# Designing a minibinder against a Pseudoalteromonas sigma 54 modulation protein

The starting design is a helical minibinder of 63 residues that rests its first and third helices against the target, the sigma 54 modulation protein / S30EA ribosomal protein from Pseudoalteromonas.

Target sequence: MKLNLRMTGKALGSVAKAKISKMISTQLAKYVTNIRKVKVHIDDVPSKLHGTLTQCSIEVLLPGLPSISVKAKGKNLAQAISRAVSNSETVLTQKLY

Starting design: QDEREVIAELIQFLIREIREEGGEPAAREAARLAERNPDNAEVFDKIYDMLIAVMIARRLRRS

The predicted pose of the binder on its target:
């Protein structure tokens, strides 16, 4: 599994990026053993009700199957990631079973 | 958002995952480990290893 992480609007060092990548890879591996690539995009997005939120978008590339793509927003980075991973679980279980 | 703060948030997320996969006793052990060591990067790695161990143990019980 190859994971590509892009961050816009946040200036995080390589240590934080590596930890984020490890965590997402581990959580996705619970559902699919044959992931070719994961694309993760994290950025800040405006919200009229809550000011600036963090958005996490996850695209999972599966060999021989259509990609799945989810996104979620959170008040901070960990919440956005947690919600995006949860959304990925829902989509993967629905599409594969 | 500060890198140290981000890693601390990720550690709390990992502890929640340990609780989900391995129950409250495992999660309390992870929380104590995080309290003893101020180096968030090192704590993350140790708790990550604990999560992997819990996930493997759960998988073996189901096989």
């Amino acid at each position: 599994m190859k994971l590509n992480l892009r961050m816009t609007g946040k200036a995080l060092g390589s240590v934080a990026k590596a930890k984020i990548s490890k965590m997402i890879s581990t959580q996705l591996a619970k559902y699919v053993t044959n992931i070719r690539k994961v694309k993760v995009h994290i950025d800040d997005v405006p919200s009229k009700l809550h000011g600036t939120l963090t958005q996490c978008s996850i695209e999972v590339l599966l060999p021989g199957l259509p990609s799945i793509s989810v996104k979620a927003k959170g008040k901070n980075l960990a919440q956005a990631i947690s919600r995006a991973v949860s959304n990925s679980e829902t989509v993967l279980t629905q599409k594969l079973y | 958002q500060d890198e140290r703060e981000v890693i601390a948030e990720l550690i709390q997320f990992l502890i929640r995952e340990i609780r989900e996969e391995g129950g409250e006793p495992a999660a309390r052990e992870a929380a104590r480990l995080a309290e003893r060591n101020p180096d968030n990067a090192e704590v993350f790695d140790k708790i990550y290893d604990m999560l992997i161990a819990v996930m493997i143990a759960r998988r073996l019980r189901r096989s």

On binder helix 1, Val6, Leu10, Phe13 and Leu14 cover a hydrophobic patch that includes target Leu12, Ile20, Met23 and Leu77. Helix 3 lays Phe44 and Tyr48 along target Lys19, Lys22 and Thr26, while the binder's Glu17, Glu21 and Asp45 form salt bridges with target lysines.

All structures and effects of sequence changes here are inferred from computation, not measured. Each new design is made from, and compared with, the best so far, called the working design.

## E9Q and A41H

Binder Glu9 lies against target Asn76, and Ala41 only grazes target Val15 and Lys19. Replacing both is predicted to improve binding, and this becomes the working design.

Gln9 keeps the same partner, while His41 reaches target Val15, Ala16 and Lys19. The ring plausibly fills space that alanine leaves empty, though either replacement could be responsible.

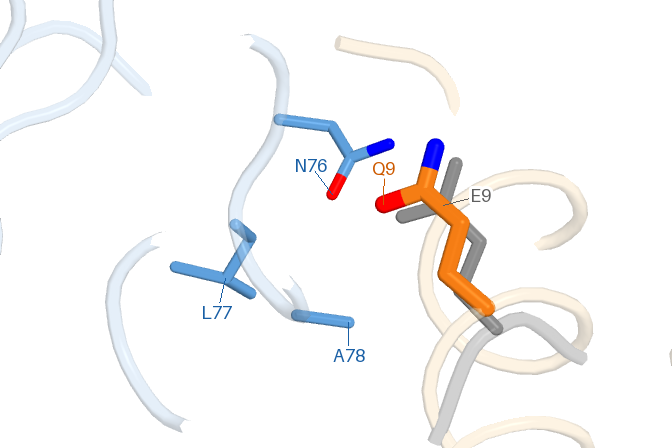
E9Q beside target Asn76, Leu77 and Ala78, with the old side chain gray, the new one orange and target residues blue. In every panel, a dashed line is a polar contact in that particular model; the text follows the consensus of the predictions, so the two can differ.

## E3S, F13Y, L14F and E21S

Binder Glu3 hydrogen bonds to the backbone of target Gly13, Phe13 and Leu14 share target Met23, and Glu21 pairs with target Lys30. The design is predicted to bind far worse and is dropped.

No reliable pose emerges. Losing polar anchors at both ends of the helix while enlarging its middle may be too disruptive.

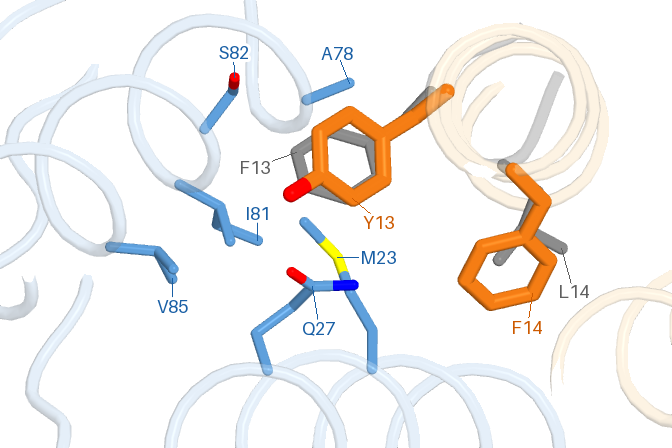
F13Y and L14F near target Met23, Gln27, Ile81 and Ser82.

## L10F and F13Y

Binder Leu10 touches target Ile20 and Met23, and Phe13 meets target Met23, Gln27 and Ser82. Predicted binding is essentially unchanged, so neither replacement is kept.

Phe10 extends to target Leu77, Ala78 and Ile81, and Tyr13 hydrogen bonds to target Gln27. Added contacts alone evidently do not guarantee a better design.

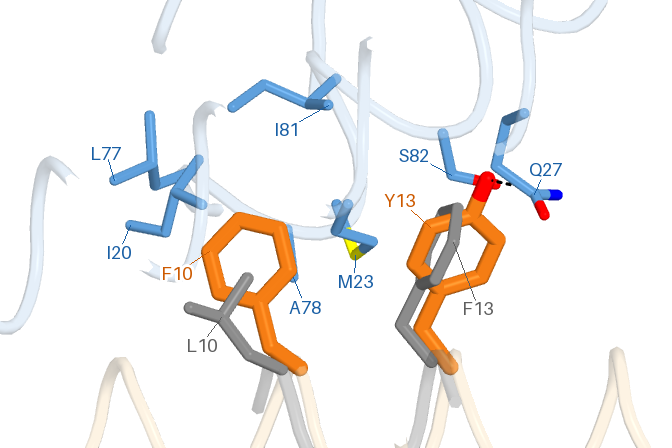
L10F and F13Y among target Ile20, Met23, Gln27 and Ile81.

## Q9Y and M55L

Binder Gln9 rests on target Asn76, and Met55 spans target Thr26 and Lys30. These replacements are predicted to weaken binding, and the working design stands.

Tyr9 leaves its old partner for target Ala78 and Ser82, hydrogen bonding to the latter. Leu55 loses target Thr26, and binder Leu14 loses target Met23. The lost packing may outweigh the new bond.

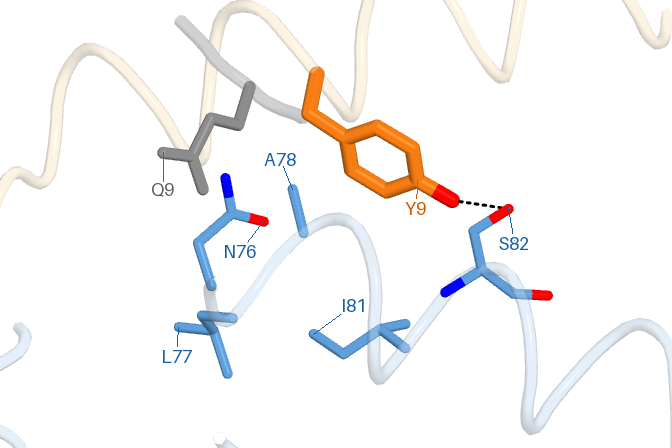
Q9Y beside target Asn76, Ala78 and Ser82.

## E17K and F44W

Binder Glu17 hydrogen bonds to target Gln27 and pairs with target Lys30, while Phe44 leans on target Lys19. The pair is predicted to strengthen binding and is carried forward.

Lys17 still touches target Gln27 but gives up both polar bonds. Trp44 spreads across target Lys19, Lys22 and Met23. Lysine has a long hydrocarbon stem, and covering such surfaces with a broad ring may more than repay the lost salt bridge.

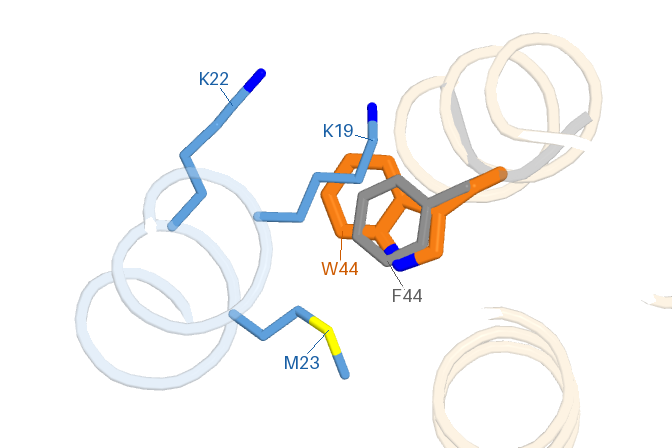
F44W against target Lys19, Lys22 and Met23.

## V6A, Q9D, E35A and H41P

Binder Val6 contacts target Leu12 and Leu77, Gln9 meets target Asn76, and His41 covers target Val15 and Lys19. Glu35 has no steady partner. Together the replacements are predicted to impair binding severely, and none is kept.

Ala6 retains only target Leu12, Asp9 hardly reaches the target, and Ala35 and Pro41 make no lasting contact. Packing thins on both contacting helices, and proline may also disturb helix 3.

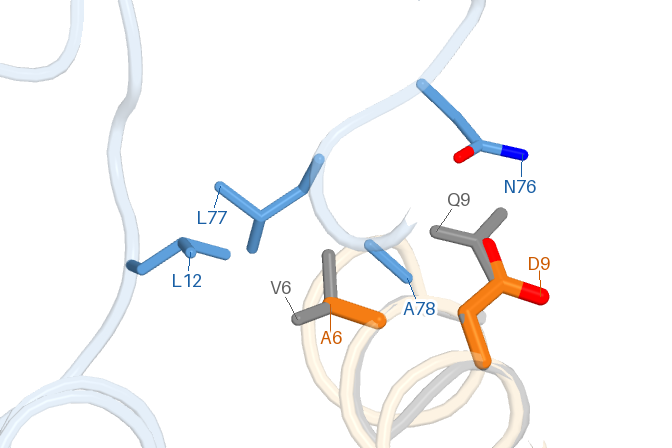
V6A and Q9D near target Leu12, Asn76, Leu77 and Ala78.

## E3R, L10F, F13K and E21I

Binder Glu3 bonds to the backbone of target Gly13, Leu10 and Phe13 both touch target Met23, and Glu21 pairs with target Lys30. This design is predicted to bind much worse and is set aside.

Its placement is uncertain. Likely liabilities include a charged lysine on the hydrophobic patch and a more positive helix facing a lysine-rich target.

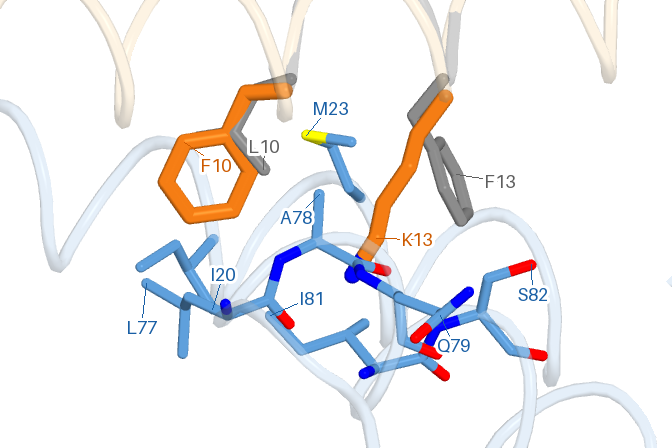
F13K and L10F laid onto the working design's pose, near target Ile20, Met23 and Ile81.

## V6I and K17G

Binder Val6 sits against target Leu12 and Leu77, and Lys17 against target Gln27. Binding is predicted to weaken, so both residues stay as they were.

Ile6 has the same partners as valine, while Gly17 scarcely reaches its neighbor. Glycine removes a side chain and tends to destabilize helices, which may outweigh the packing gained elsewhere on target Ala78 and Thr26.

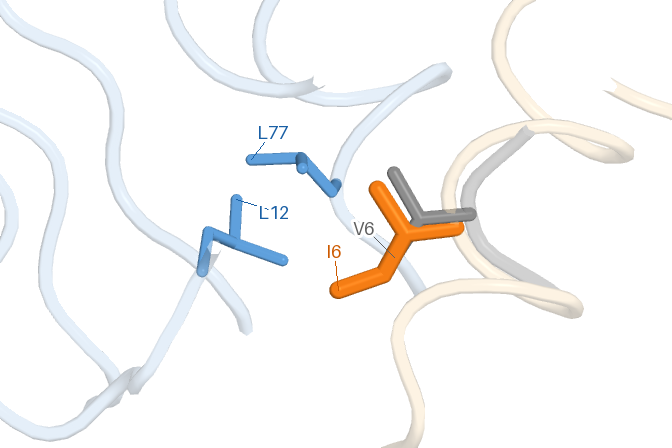
V6I beside target Leu12 and Leu77.

## I7V and L14E

Binder Ile7 touches target Ala16, and Leu14 touches target Met23. The replacements are predicted to impair binding greatly and are discarded.

Neither new side chain holds a steady contact. Valine is probably too short to reach, and charged glutamate is a poor match for a nonpolar methionine.

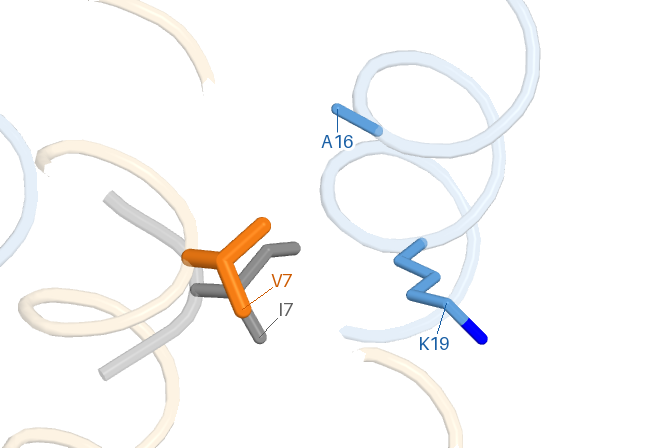
I7V near target Ala16 and Lys19.

## M55K and S63Q

Binder Met55 lies on target Thr26 and Lys30, while the terminal Ser63 has no stable contact. The design is predicted to bind about as well as the working design and is not adopted.

Lys55 keeps only target Thr26, Gln63 stays free, and binder Glu21 loses its salt bridge to target Lys30. This edge of the interface seems to contribute little.

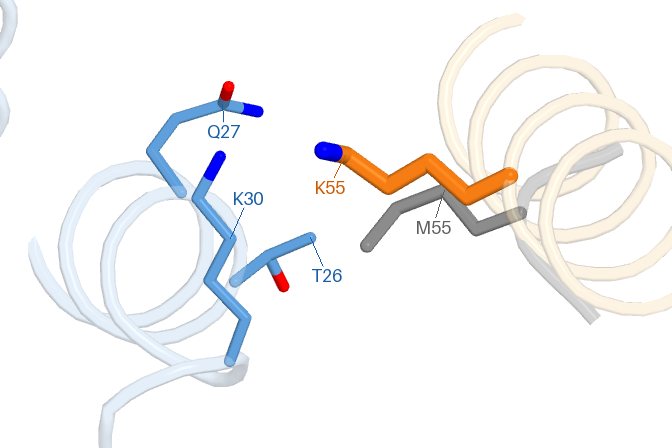
M55K near target Thr26, Gln27 and Lys30.

## A8R, F13Y, L51W and R62Q

Binder Phe13 contacts target Met23 and Ser82, and Leu51 just brushes target Gln27. Ala8 and Arg62 have no steady partners. The combination is predicted to bind better and becomes the working design.

Tyr13 adds target Ile81, Trp51 settles on target Thr26 and Gln27, and Arg8 and Gln62 stay off the interface. Since F13Y brings no gain alongside L10F, tryptophan filling a gap is an attractive explanation, but it is not tested alone.

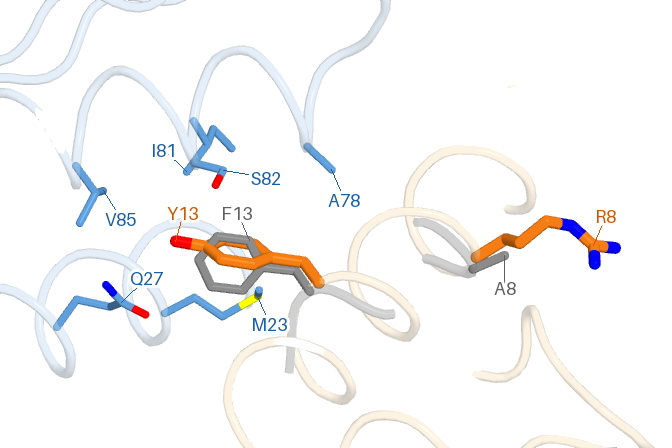
F13Y and A8R, with target Met23, Gln27, Ile81 and Ser82.

## V6A, P25E, M55I and S63Q

Binder Val6 touches target Leu12 and Leu77, and Met55 now meets only target Thr26. Pro25 and Ser63 make no regular contact. These replacements are predicted to improve binding, and all are retained.

Ala6 loses target Leu77, Ile55 only skims target Thr26, and Glu25 and Gln63 remain unengaged, although binder Trp51 gains target Met23. The contacts do not readily explain the improvement; removing proline may steady helix 2. The result also suggests that V6A alone does not account for the earlier setback involving it.

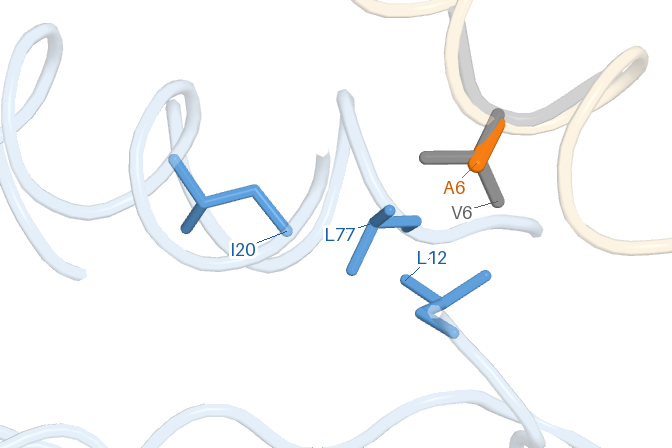
V6A near target Leu12, Ile20 and Leu77.

## E3F and D45E

Binder Glu3 bonds to the backbone of target Gly13 and touches target Ala16, while Asp45 pairs with target Lys19. Changing them is predicted to weaken binding sharply, and the working design stands.

There is no dependable pose to inspect. Phenylalanine's side chain cannot make the hydrogen bond, and the longer glutamate may misplace its charge.

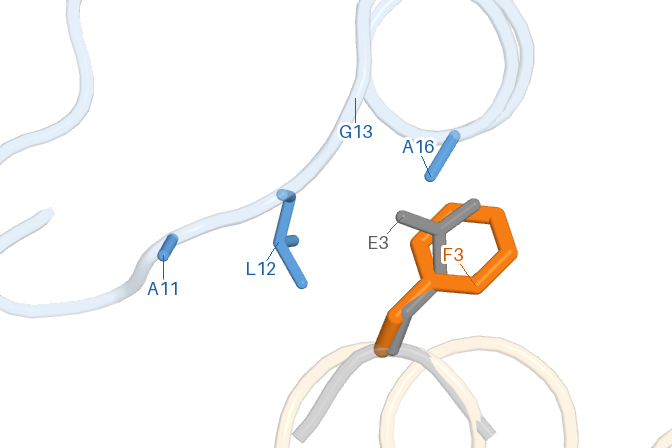
E3F laid onto the working design's pose, beside target Ala11, Leu12, Gly13 and Ala16.

## L10A, Y13E, L14R and W44H

Binder Leu10, Tyr13, Leu14 and Trp44 all converge on target Met23. With them replaced, the design is predicted to bind far worse and is dropped.

The binder cannot be placed with confidence. Smaller or charged side chains probably dismantle the hydrophobic center of the interface.

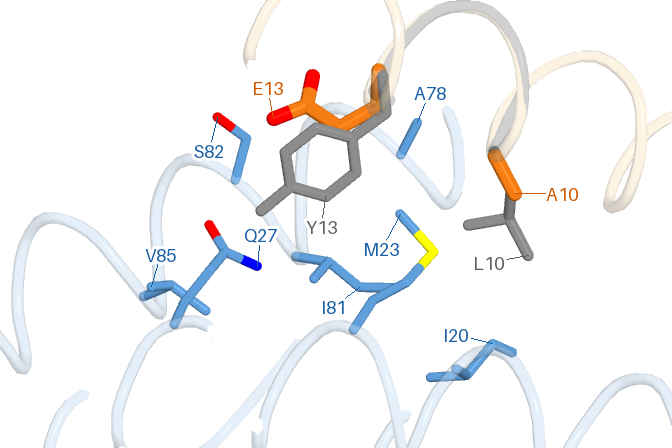
Y13E and L10A laid onto the working design's pose, near target Ile20, Met23 and Ile81.

## L10F, R16D, Y48H and I56E

Binder Leu10 contacts target Ile20 and Met23, while Tyr48 lies on target Lys22 and hydrogen bonds to target Thr26. Arg16 and Ile56 lack steady partners. The set is predicted to impair binding and is not kept.

Phe10 again reaches target Leu77, Ala78 and Ile81, but binder Tyr13 loses target Ile81 and Gln9 loses its bond to target Leu77. His48 lacks tyrosine's hydrogen bond, and Asp16 and Glu56 find no partner. The larger Phe10 may be competing with its neighbors, compounding the loss at position 48.

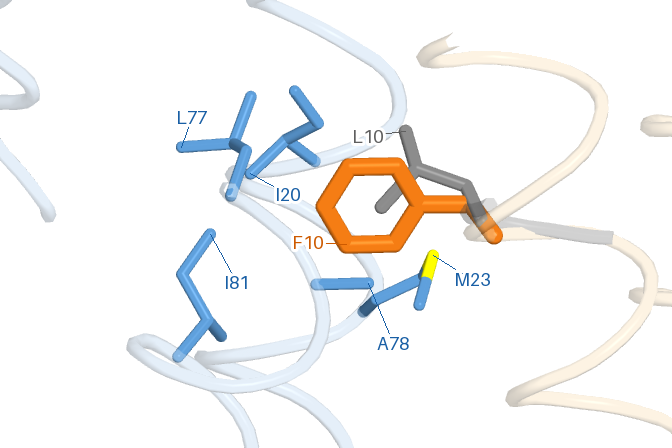
L10F among target Ile20, Met23, Leu77, Ala78 and Ile81.

## Y13F, H41D, W44F and Y48F

Binder Tyr13 and Tyr48 hydrogen bond to target Gln27 and Thr26, respectively, while His41 and Trp44 flank target Lys19. The replacements are predicted to weaken binding greatly and are discarded.

Both hydrogen bonds vanish, Phe13 loses target Ala78 and Ile81, and Phe44 loses target Lys22. Asp41 gains a salt bridge to target Lys19, apparently too little to compensate.

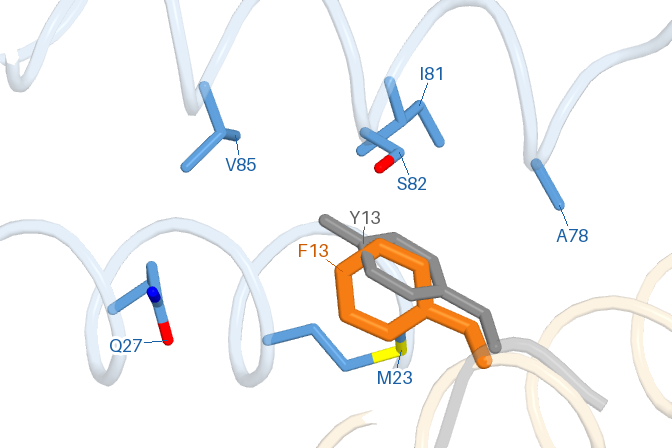
Y13F near target Met23, Gln27, Ala78 and Ile81.

## H41S and Y48P

Binder His41 covers target Val15, Ala16 and Lys19, and Tyr48 engages target Lys22 and Thr26. The resulting design is predicted to bind much worse, so neither replacement is kept.

No convincing arrangement is found. Both rings are gone, and proline, which lacks a backbone amide hydrogen, probably distorts helix 3.

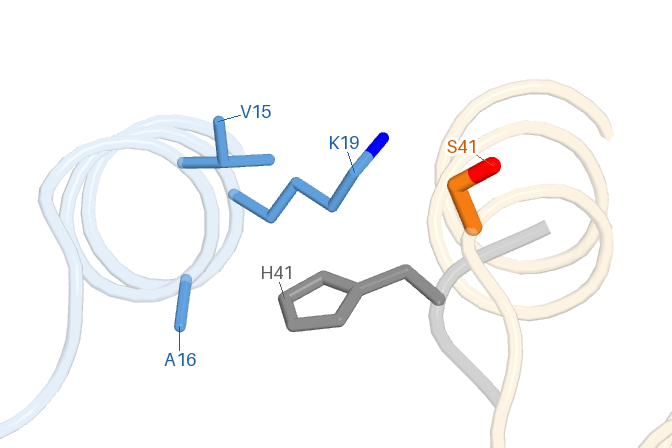
H41S near target Val15, Ala16 and Lys19.

## The final design

The best design is the one produced by V6A, P25E, M55I and S63Q. It also inherits E9Q, A41H, E17K, F44W, A8R, F13Y, L51W and R62Q. It is predicted to bind far better than the start, and its interface is modelled with confidence.

Final sequence: QDEREAIRQLIQYLIRKIREEGGEEAAREAARLAERNPDNHEVWDKIYDMWIAVIIARRLRQQ

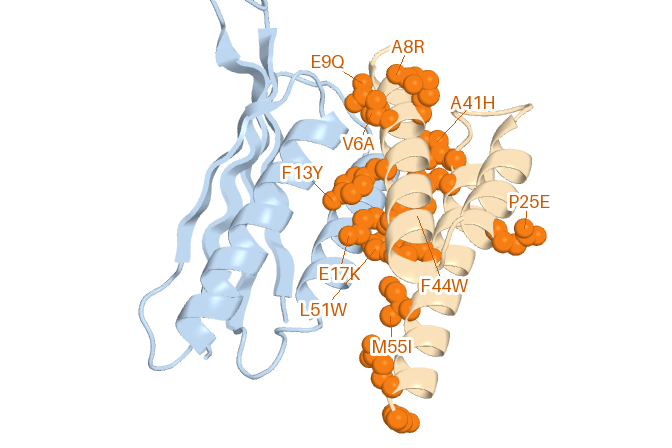
The whole final complex, with the target pale blue, the binder pale orange and side chains that differ from the start as orange spheres.

## What this target wants from a binder

The predictions favor a hydrophobic enclosure around target Met23, built from leucines at binder positions 10 and 14, tyrosine at 13 and tryptophans at 44 and 51. Binder Ile7 and the ring of His41 extend the packing to target Ala16.

Around that center, they favor well-placed polar groups. Binder Glu3 bonds to the target backbone at Gly13, and Gln9 does so at Leu77 and Ala78. Tyrosines at binder positions 13 and 48 reach target Gln27 and Thr26, and Asp45 pairs with target Lys19. Binder positions 6 and 55 appear more forgiving, and salt bridges to target Lys30 seem dispensable. Because replacements come in groups, these individual roles remain inferences.

The predictions argue against charges at binder positions 13 and 14, shrinking the rings on helix 3, giving up Glu3, and putting proline or glycine in the contacting helices.